Researcher: The target is a pyridoxamine 5'-phosphate oxidase family protein from an Anaerolineae bacterium.

Target sequence: MTSAPHEPRRTRPDIPKEYGIPDDETDMVERGWVVEQLTSARHYWLITSYPDGRPHTVPSWGSWIDNRLYFSGGDMTRHAKNLLVNPTMIAHLESGDRVVIVYGRAERANDLPPDLLARIEADYAVKYGAGEGAQFALIPEKVLAWTTYPNTPTRFLFD

Starting minibinder: DNEKYDEFMMGLDPFMREKVAEYMEKNGLTPADFKTKEAFEDLAHKSGIADMIDLGDLDDIFA

Predicted structure:
């Protein structure tokens, strides 16, 4: 689907009205801002589940390209082992005030097209000084984002 | 002859390799200092990455 990229649906979060989030689209976060935050971030906080369901979190290197987060996951790491058992995960950025939270499922990033691999390696070189590849791709299902609460909370659905 | 060190480092993320490298530089250590399973366990703990990896995989390196 390279000629017609999937665009997420942009809505208000599904939250009870007493929390004060507006129903209308006024002041919702723009998709471009979310993409900018995800592409420019240096670290991505990954949340995965141990096989017994306990949460695990670590910061990781990554690259947001074409609505996917490519991130590192060496074979010895706990988050890589967790994802091989339960691919459900969250990745979020560093700020609690300017928020981006990505919910989705991970896949191993095997046999990437050479041009995509080169883009990941170039981004890693710019961000980290090292042109390594990524071992996983987070396929987003939902993104929550806001900058000013309660007026800006926005949900992007990748259905 | 740093094969085990190289295998250990390849099992980590780049973020974790950076922390290991920072610890080693600060303490004047080199790959040659790490020849036994116990040395790698100590390295993982002292570099601050032990809770982010599965140390049981060292058994495979030293099998």
């Amino acid at each position: 689907m390279t000629s017609a990229p999937h665009e997420p649906r942009r809505t208000r979060p599904d939250i009870p009205k007493e929390y004060g989030i507006p129903d209308d689209e006024t002041d919702m976060v723009e998709r471009g801002w979310v993409v900018e935050q995800l592409t420019s971030a240096r670290h991505y906080w990954l949340i995965t589940s141990y096989p017994d369901g306990r949460p695990h979190t670590v910061p990781s290197w990554g690259s947001w390209i074409d609505n996917r987060l490519y991130f590192s996951g060496g074979d010895m790491t706990r988050h890589a082992k967790n994802l091989l058992v339960n691919p459900t995960m969250i990745a979020h950025l560093e700020s609690g005030d300017r928020v981006v939270i990505v919910y989705g499922r991970a896949e191993r990033a095997n046999d990437l097209p050479p041009d995509l691999l080169a883009r990941i390696e170039a981004d890693y070189a710019v961000k980290y000084g090292a042109g390594e590849g990524a071992q996983f791709a987070l396929i987003p299902e939902k993104v929550l984002a806001w900058t000013t609460y309660p007026n800006t909370p926005t949900r992007f659905l990748f259905d | 002859d740093n094969e085990k060190y190289d295998e250990f480092m390849m099992g980590l993320d780049p973020f974790m390799r950076e922390k290991v490298a920072e610890y080693m530089e600060k303490n004047g250590l080199t790959p040659a200092d790490f020849k036994t399973k116990e040395a790698f366990e100590d390295l993982a703990h002292k570099s601050g990455i032990a809770d982010m990896i599965d140390l049981g995989d060292l058994d495979d390196i030293f099998a």

Modeller: All structures and binding outcomes here are computed predictions, and none has been measured.

Researcher: The first round makes D13P, F15R and R17K in the binder. D13 hydrogen-bonds to target G73, G74 and H79, F15 rests against target H43, P59 and W61, and R17 forms a salt bridge with target E132. What happens?

Modeller: The set is computed to be unfavorable, and the starting design remains the incumbent. No reliable pose emerges. Proline cannot supply aspartate's side-chain hydrogen bonds, and arginine brings charge to a largely nonpolar patch, so either could contribute.

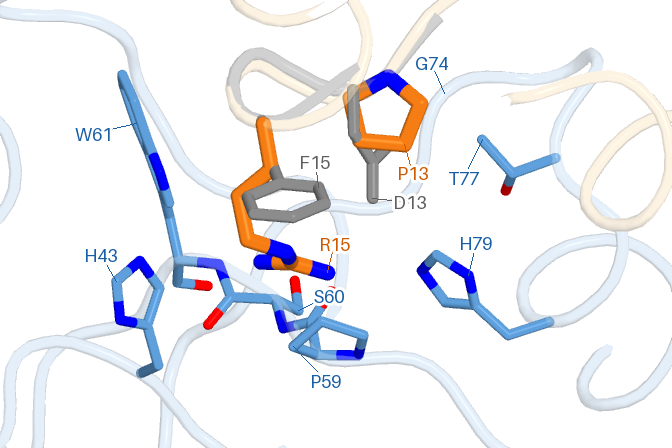
D13P and F15R overlaid on the earlier pose near target H43, P59, W61 and H79, with old side chains gray, new ones orange and target residues blue. These views use one predicted model apiece and draw its polar contacts as dashes; the description keeps to bonds found in a majority of the models.

Researcher: What about F15A with D57N? Binder D57 touches target M76 and pairs with target K81.

Modeller: These are expected to hurt, and the binder's placement becomes uncertain. Removing both an aromatic ring and a salt bridge may be too much.

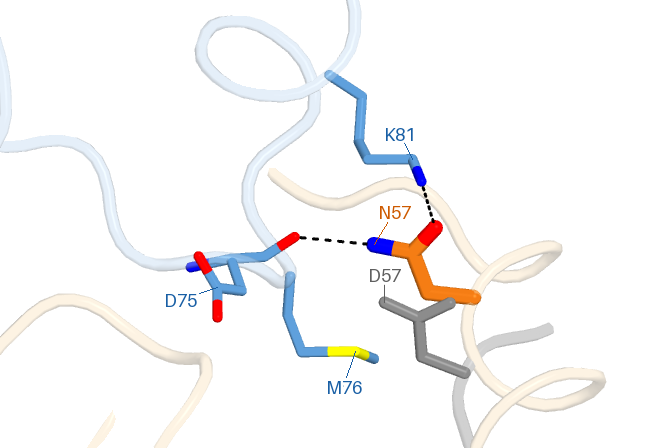
D57N beside target D75, M76 and K81.

Researcher: Next come L12N and D13L, in the loop after the binder's first helix. L12 only brushes target G74, M76 and T77.

Modeller: This pair is computed to be unfavorable, with no dependable pose. I suspect leucine fits poorly among D13's polar partners, though L12N may also matter.

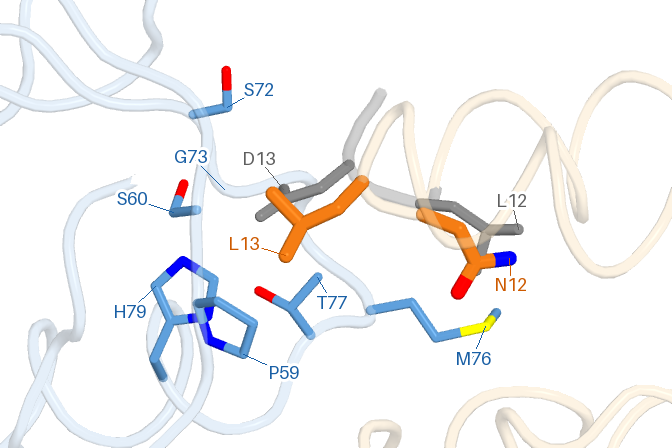
L12N and D13L near target S72, G73, M76 and H79.

Researcher: How do F15W and D57S fare, replacing the ring by target P59 and the charge by target K81?

Modeller: They are expected to help, and become the incumbent. S57 hydrogen-bonds to target K81 and still touches M76, while W15 only grazes target V58 and P59. Binder I53, D54 and L58 gain packing on target T77, R78 and M76 respectively, although D54 loses its salt bridge to K81. A smaller residue 57 may let that stretch settle closer, but neither replacement is isolated.

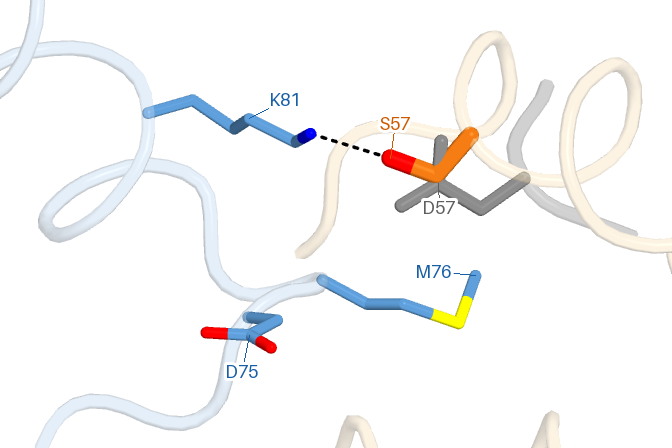
D57S with target D75, M76 and K81.

Researcher: Now take R17M, D51Y and L58V. R17 pairs with target E132, D51 skims target H56, and L58 lies against target M76.

Modeller: The combination is computed to be strongly unfavorable. There is no trustworthy pose to inspect, but methionine cannot keep the salt bridge, and valine may be too short to reach M76.

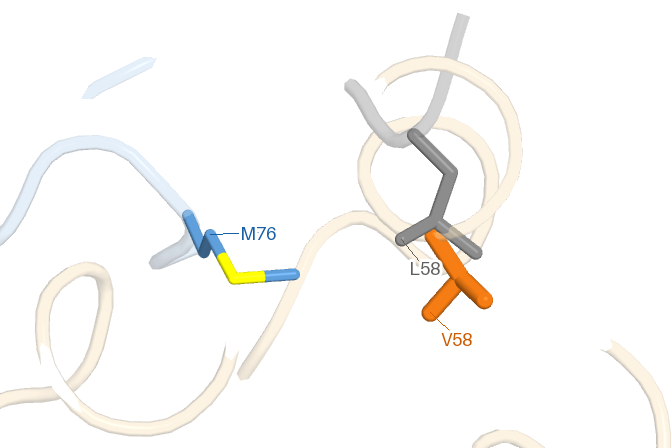
L58V next to target M76.

Researcher: And M52L alone? This binder loop residue makes a backbone hydrogen bond with target R78.

Modeller: It is computed to be about neutral, so it is not kept. Leucine retains the bond and adds contact with target V58, apparently too little to matter here.

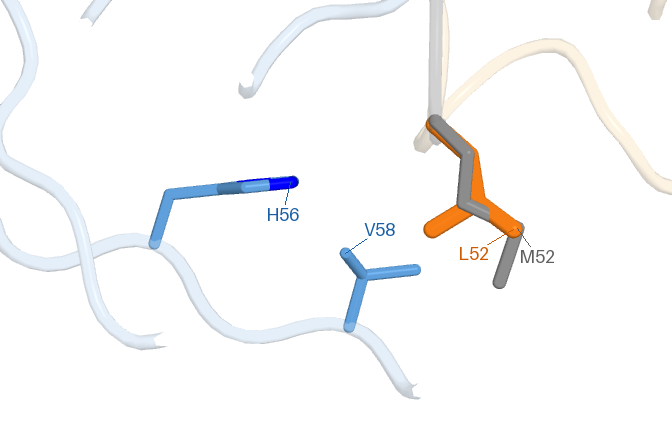
M52L near target H56 and V58.

Researcher: The next round combines F8Y, D13Q and R17K. F8 leans on target M76, D13 bonds to the target backbone at G73 and G74, and R17 pairs with target E132.

Modeller: Together they are expected to hurt badly, leaving no credible pose. Glutamine may be too long for position 13, though the other replacements could share the blame.

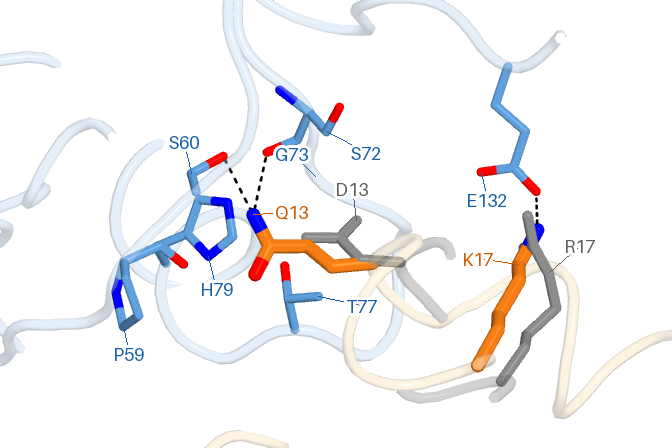
D13Q and R17K with target S72, G73, H79 and E132.

Researcher: What does D13L do by itself, given that the aspartate also sits against target S72 and T77?

Modeller: It is computed to be very unfavorable, and the pose is again unresolved. This time position 13 is responsible. A bulky hydrocarbon probably crowds the site and leaves the target's polar groups without a partner.

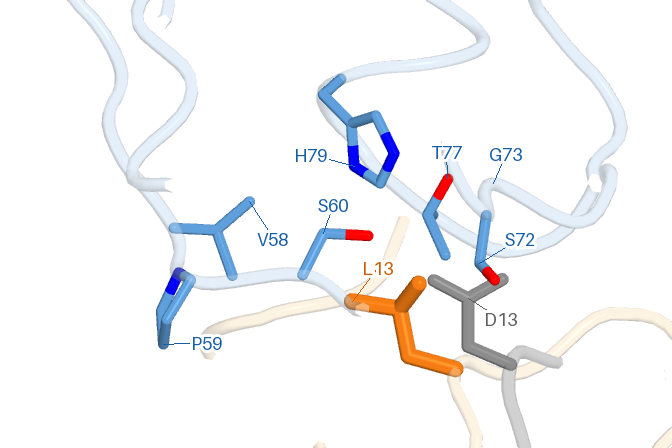
D13L among target S72, G73, T77 and H79.

Researcher: Suppose M52L, at the backbone bond to target R78, comes with F40L. F40, in the binder's third helix, has no stable contact with the target.

Modeller: That pair is expected to help, and both pass into the incumbent. L52 again reaches target V58, while L40 stays off the interface. Since M52L alone is neutral, F40L seems to matter, by itself or in combination. The contacts don't explain how.

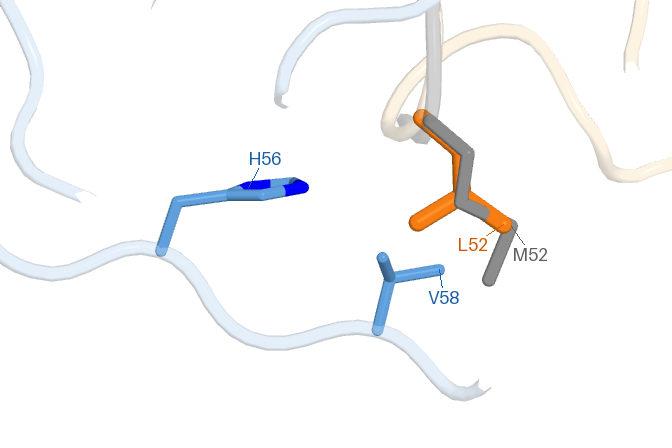
M52L beside target H56 and V58.

Researcher: What about L58K, where the binder's fourth helix meets target M76?

Modeller: It is expected to hurt severely, and no convincing pose remains. A charged group is probably a poor substitute for leucine against methionine's nonpolar side chain.

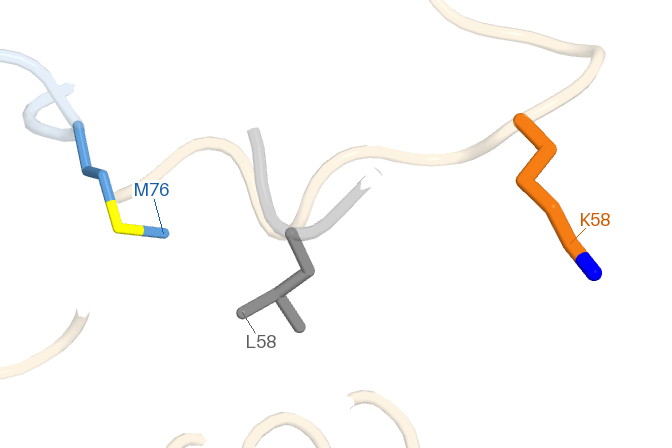
L58K overlaid on the earlier pose beside target M76.

Researcher: Then we have L12Q, D13E and P14L. L12 lightly touches target G74 and T77, D13 bonds to the target's G73 and G74 backbone, and P14 rests on target W61.

Modeller: They are computed to be highly unfavorable, without a settled pose. Glutamate keeps the charge but may be too long, and losing proline could disturb the start of the binder's second helix.

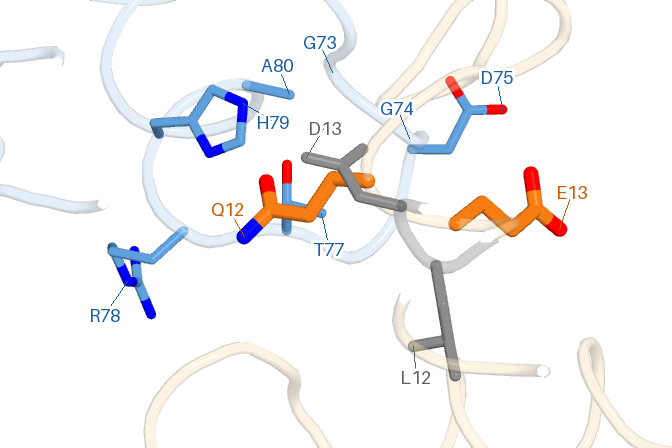
L12Q and D13E overlaid on the earlier pose near target G73, G74, T77 and H79.

Researcher: How does D13S do in that same spot, against target S72, G73, G74 and T77?

Modeller: It is computed to be strongly favorable and joins the incumbent. Serine makes only light contact with target S72, G73, T77 and H79, without aspartate's hydrogen bonds. Meanwhile binder P14 regains target S72, and D54 recovers its salt bridge with target K81. Those aspartate bonds are apparently dispensable, and a smaller polar group may let its neighbors seat better.

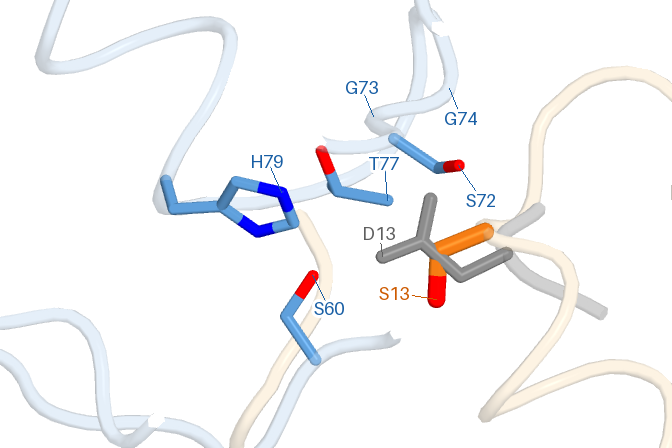
D13S among target S72, G73, G74, T77 and H79.

Researcher: And S13A, which takes the hydroxyl off that lightly touching serine?

Modeller: That is expected to hurt a great deal. Alanine grazes target G73, G74 and T77, and binder W15 gains target S60, so the contacts hardly explain the drop. My inference is that this site wants polarity as well as small size.

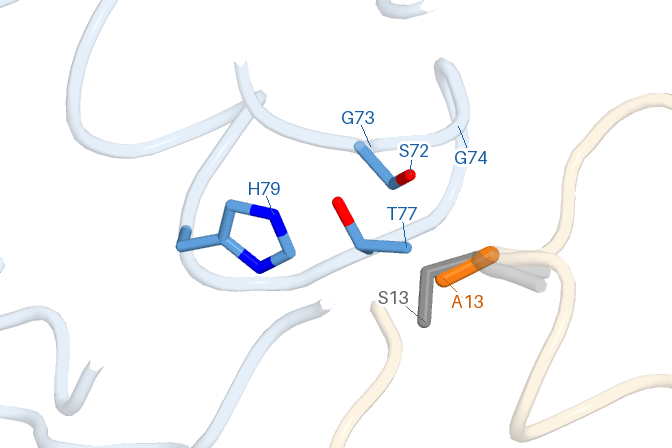
S13A near target S72, G73, T77 and H79.

Researcher: Consider P14T, I53K and L58M. P14 touches target W61, S72 and E132, I53 lies on target M76 and T77, and L58 also meets M76.

Modeller: The trio is computed to be very unfavorable, with no reliable placement. Lysine at 53 is one suspect, since it puts charge by M76 and near the target's positive R78.

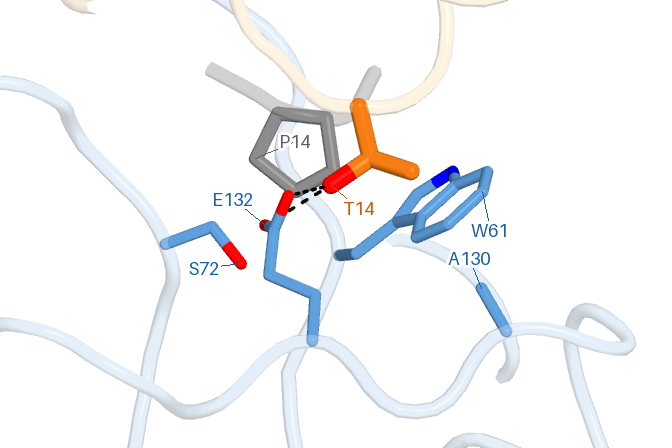
P14T with target W61, S72 and E132.

Researcher: What about G11N, P14D and L52M? G11 makes backbone bonds with target D75 and M76, P14 sits on target W61, and L52 contacts target V58 and R78.

Modeller: Little change is expected, so the incumbent stands. N11 packs against target M76 but keeps only that backbone bond, and M52 preserves leucine's contacts. D14 still touches target W61 and adds hydrogen bonds to S72, E132 and G133, while binder R17 loses its salt bridge. Gains and losses may cancel, and proline at 14 seems replaceable in this setting.

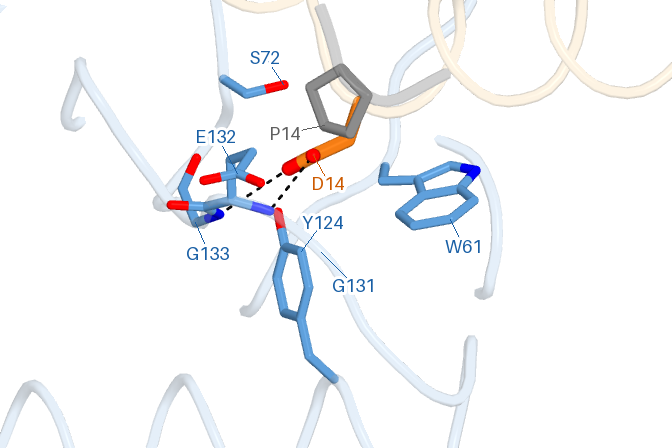
P14D near target W61, S72, E132 and G133.

Researcher: Next is I53Q alone, changing the binder loop residue that lies on target M76 and T77.

Modeller: A large unfavorable effect is computed. Glutamine only skims target M76, T77 and R78, and binder G11 loses its bond to target D75. New contacts from binder L12 and I61 don't compensate, suggesting that position 53 needs nonpolar packing.

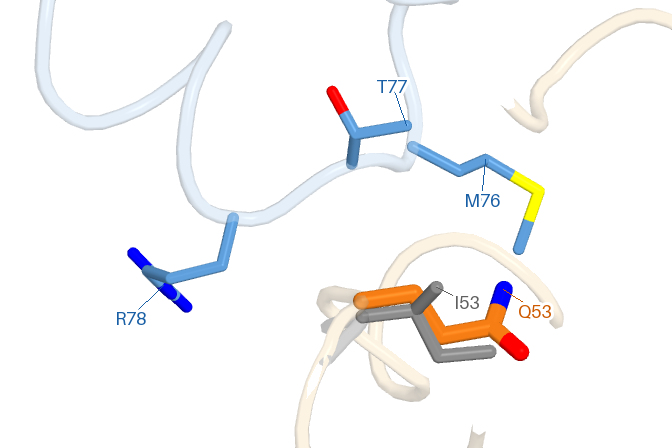
I53Q beside target M76, T77 and R78.

Researcher: How about G11F, L52I and L58T? The old residues meet the target at the D75 and M76 backbone, at V58 and R78, and at M76, respectively.

Modeller: These are expected to hurt considerably, and no clear pose forms. Phenylalanine may obstruct the backbone pairing, or threonine may cover M76 poorly.

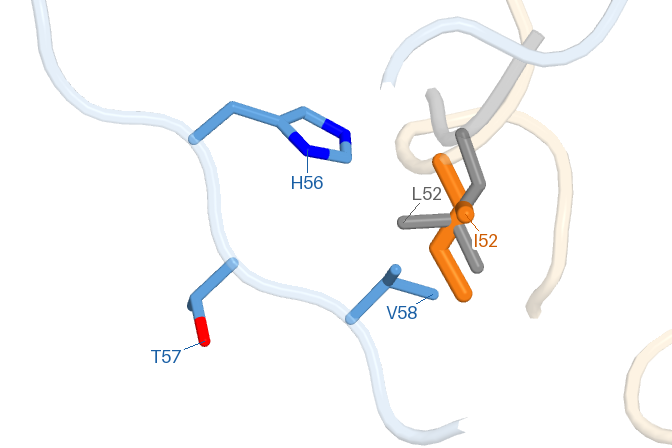
L52I near target H56, T57 and V58.

Researcher: Now take F8T, G11A and L12I. F8 leans on target M76, G11 pairs with the target backbone at D75 and M76, and L12 brushes target G74 and T77.

Modeller: This set is computed to be favorable and becomes the incumbent. T8 hardly reaches target M76, but A11 and I12 both pack against it. A11 keeps the backbone bonds, I12 adds one to target G74, and binder W15 settles on target V58. Binder I53 loses target T77, and D54 loses its salt bridge with target R78. Closer wrapping of M76 may explain the gain, though no single replacement can take credit.

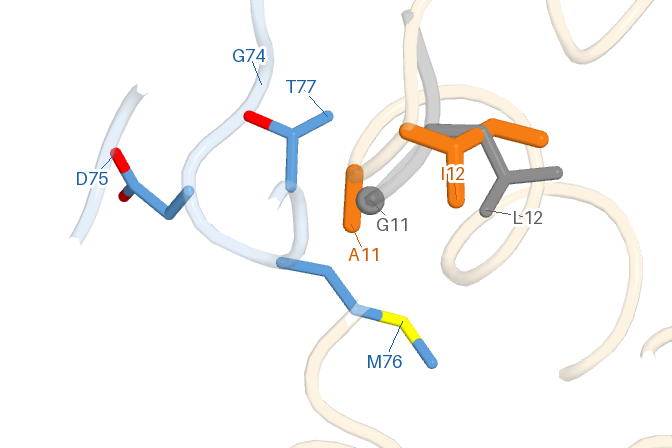
G11A and L12I along target G74, D75, M76 and T77.

Researcher: What follows from I12V and L58Q, which both change residues lying against target M76?

Modeller: They are expected to hurt substantially. V12 keeps the bond to target G74, but neither new side chain holds on to M76. Binder S57 also loses target M76 and K81, and W15 loses target V58. Thinning the nonpolar cover around M76 probably loosens the wider interface.

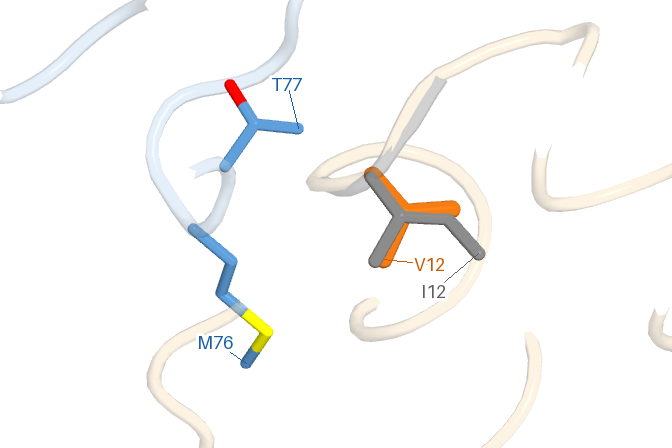
I12V beside target M76 and T77.

Researcher: Which design is best overall?

Modeller: The incumbent carrying F8T, G11A, L12I, D13S, F15W, F40L, M52L and D57S. It is computed to be far more favorable than the start, with a confidently predicted interface.

Final sequence: DNEKYDETMMAISPWMREKVAEYMEKNGLTPADFKTKEALEDLAHKSGIADLIDLGSLDDIFA

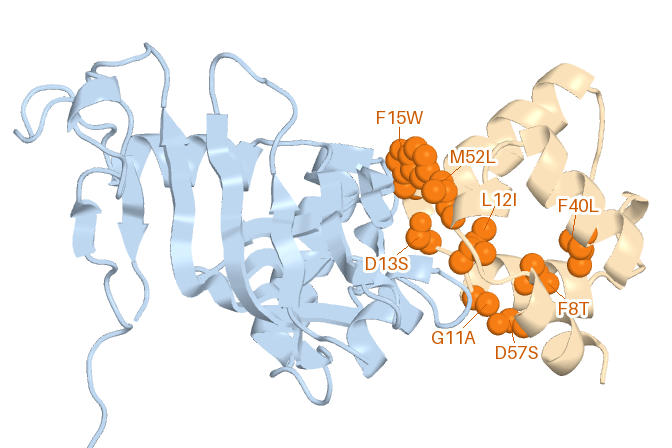
The whole final complex, with the target pale blue, the binder pale orange and side chains that differ from the start as orange spheres.

Researcher: So what does this target want from a binder?

Modeller: The predictions favor nonpolar side chains around target M76, supplied by binder A11, I12, I53 and L58. Backbone hydrogen bonds from binder 11, 12, 52 and 54 hold the target's stretch from G74 to R78. At binder 13 they favor small, polar serine over aspartate, and aspartate over leucine.

The best model also places binder W15 against target V58, P59 and W61, with P14 on W61, M16 on T77 and L52 on V58. Its polar anchors are binder D54 and S57 at target K81, and binder R17 at target E132, though these are never changed alone.

The predictions argue against bulky or purely nonpolar side chains at binder 13, and against polar or charged replacements at 53 and 58.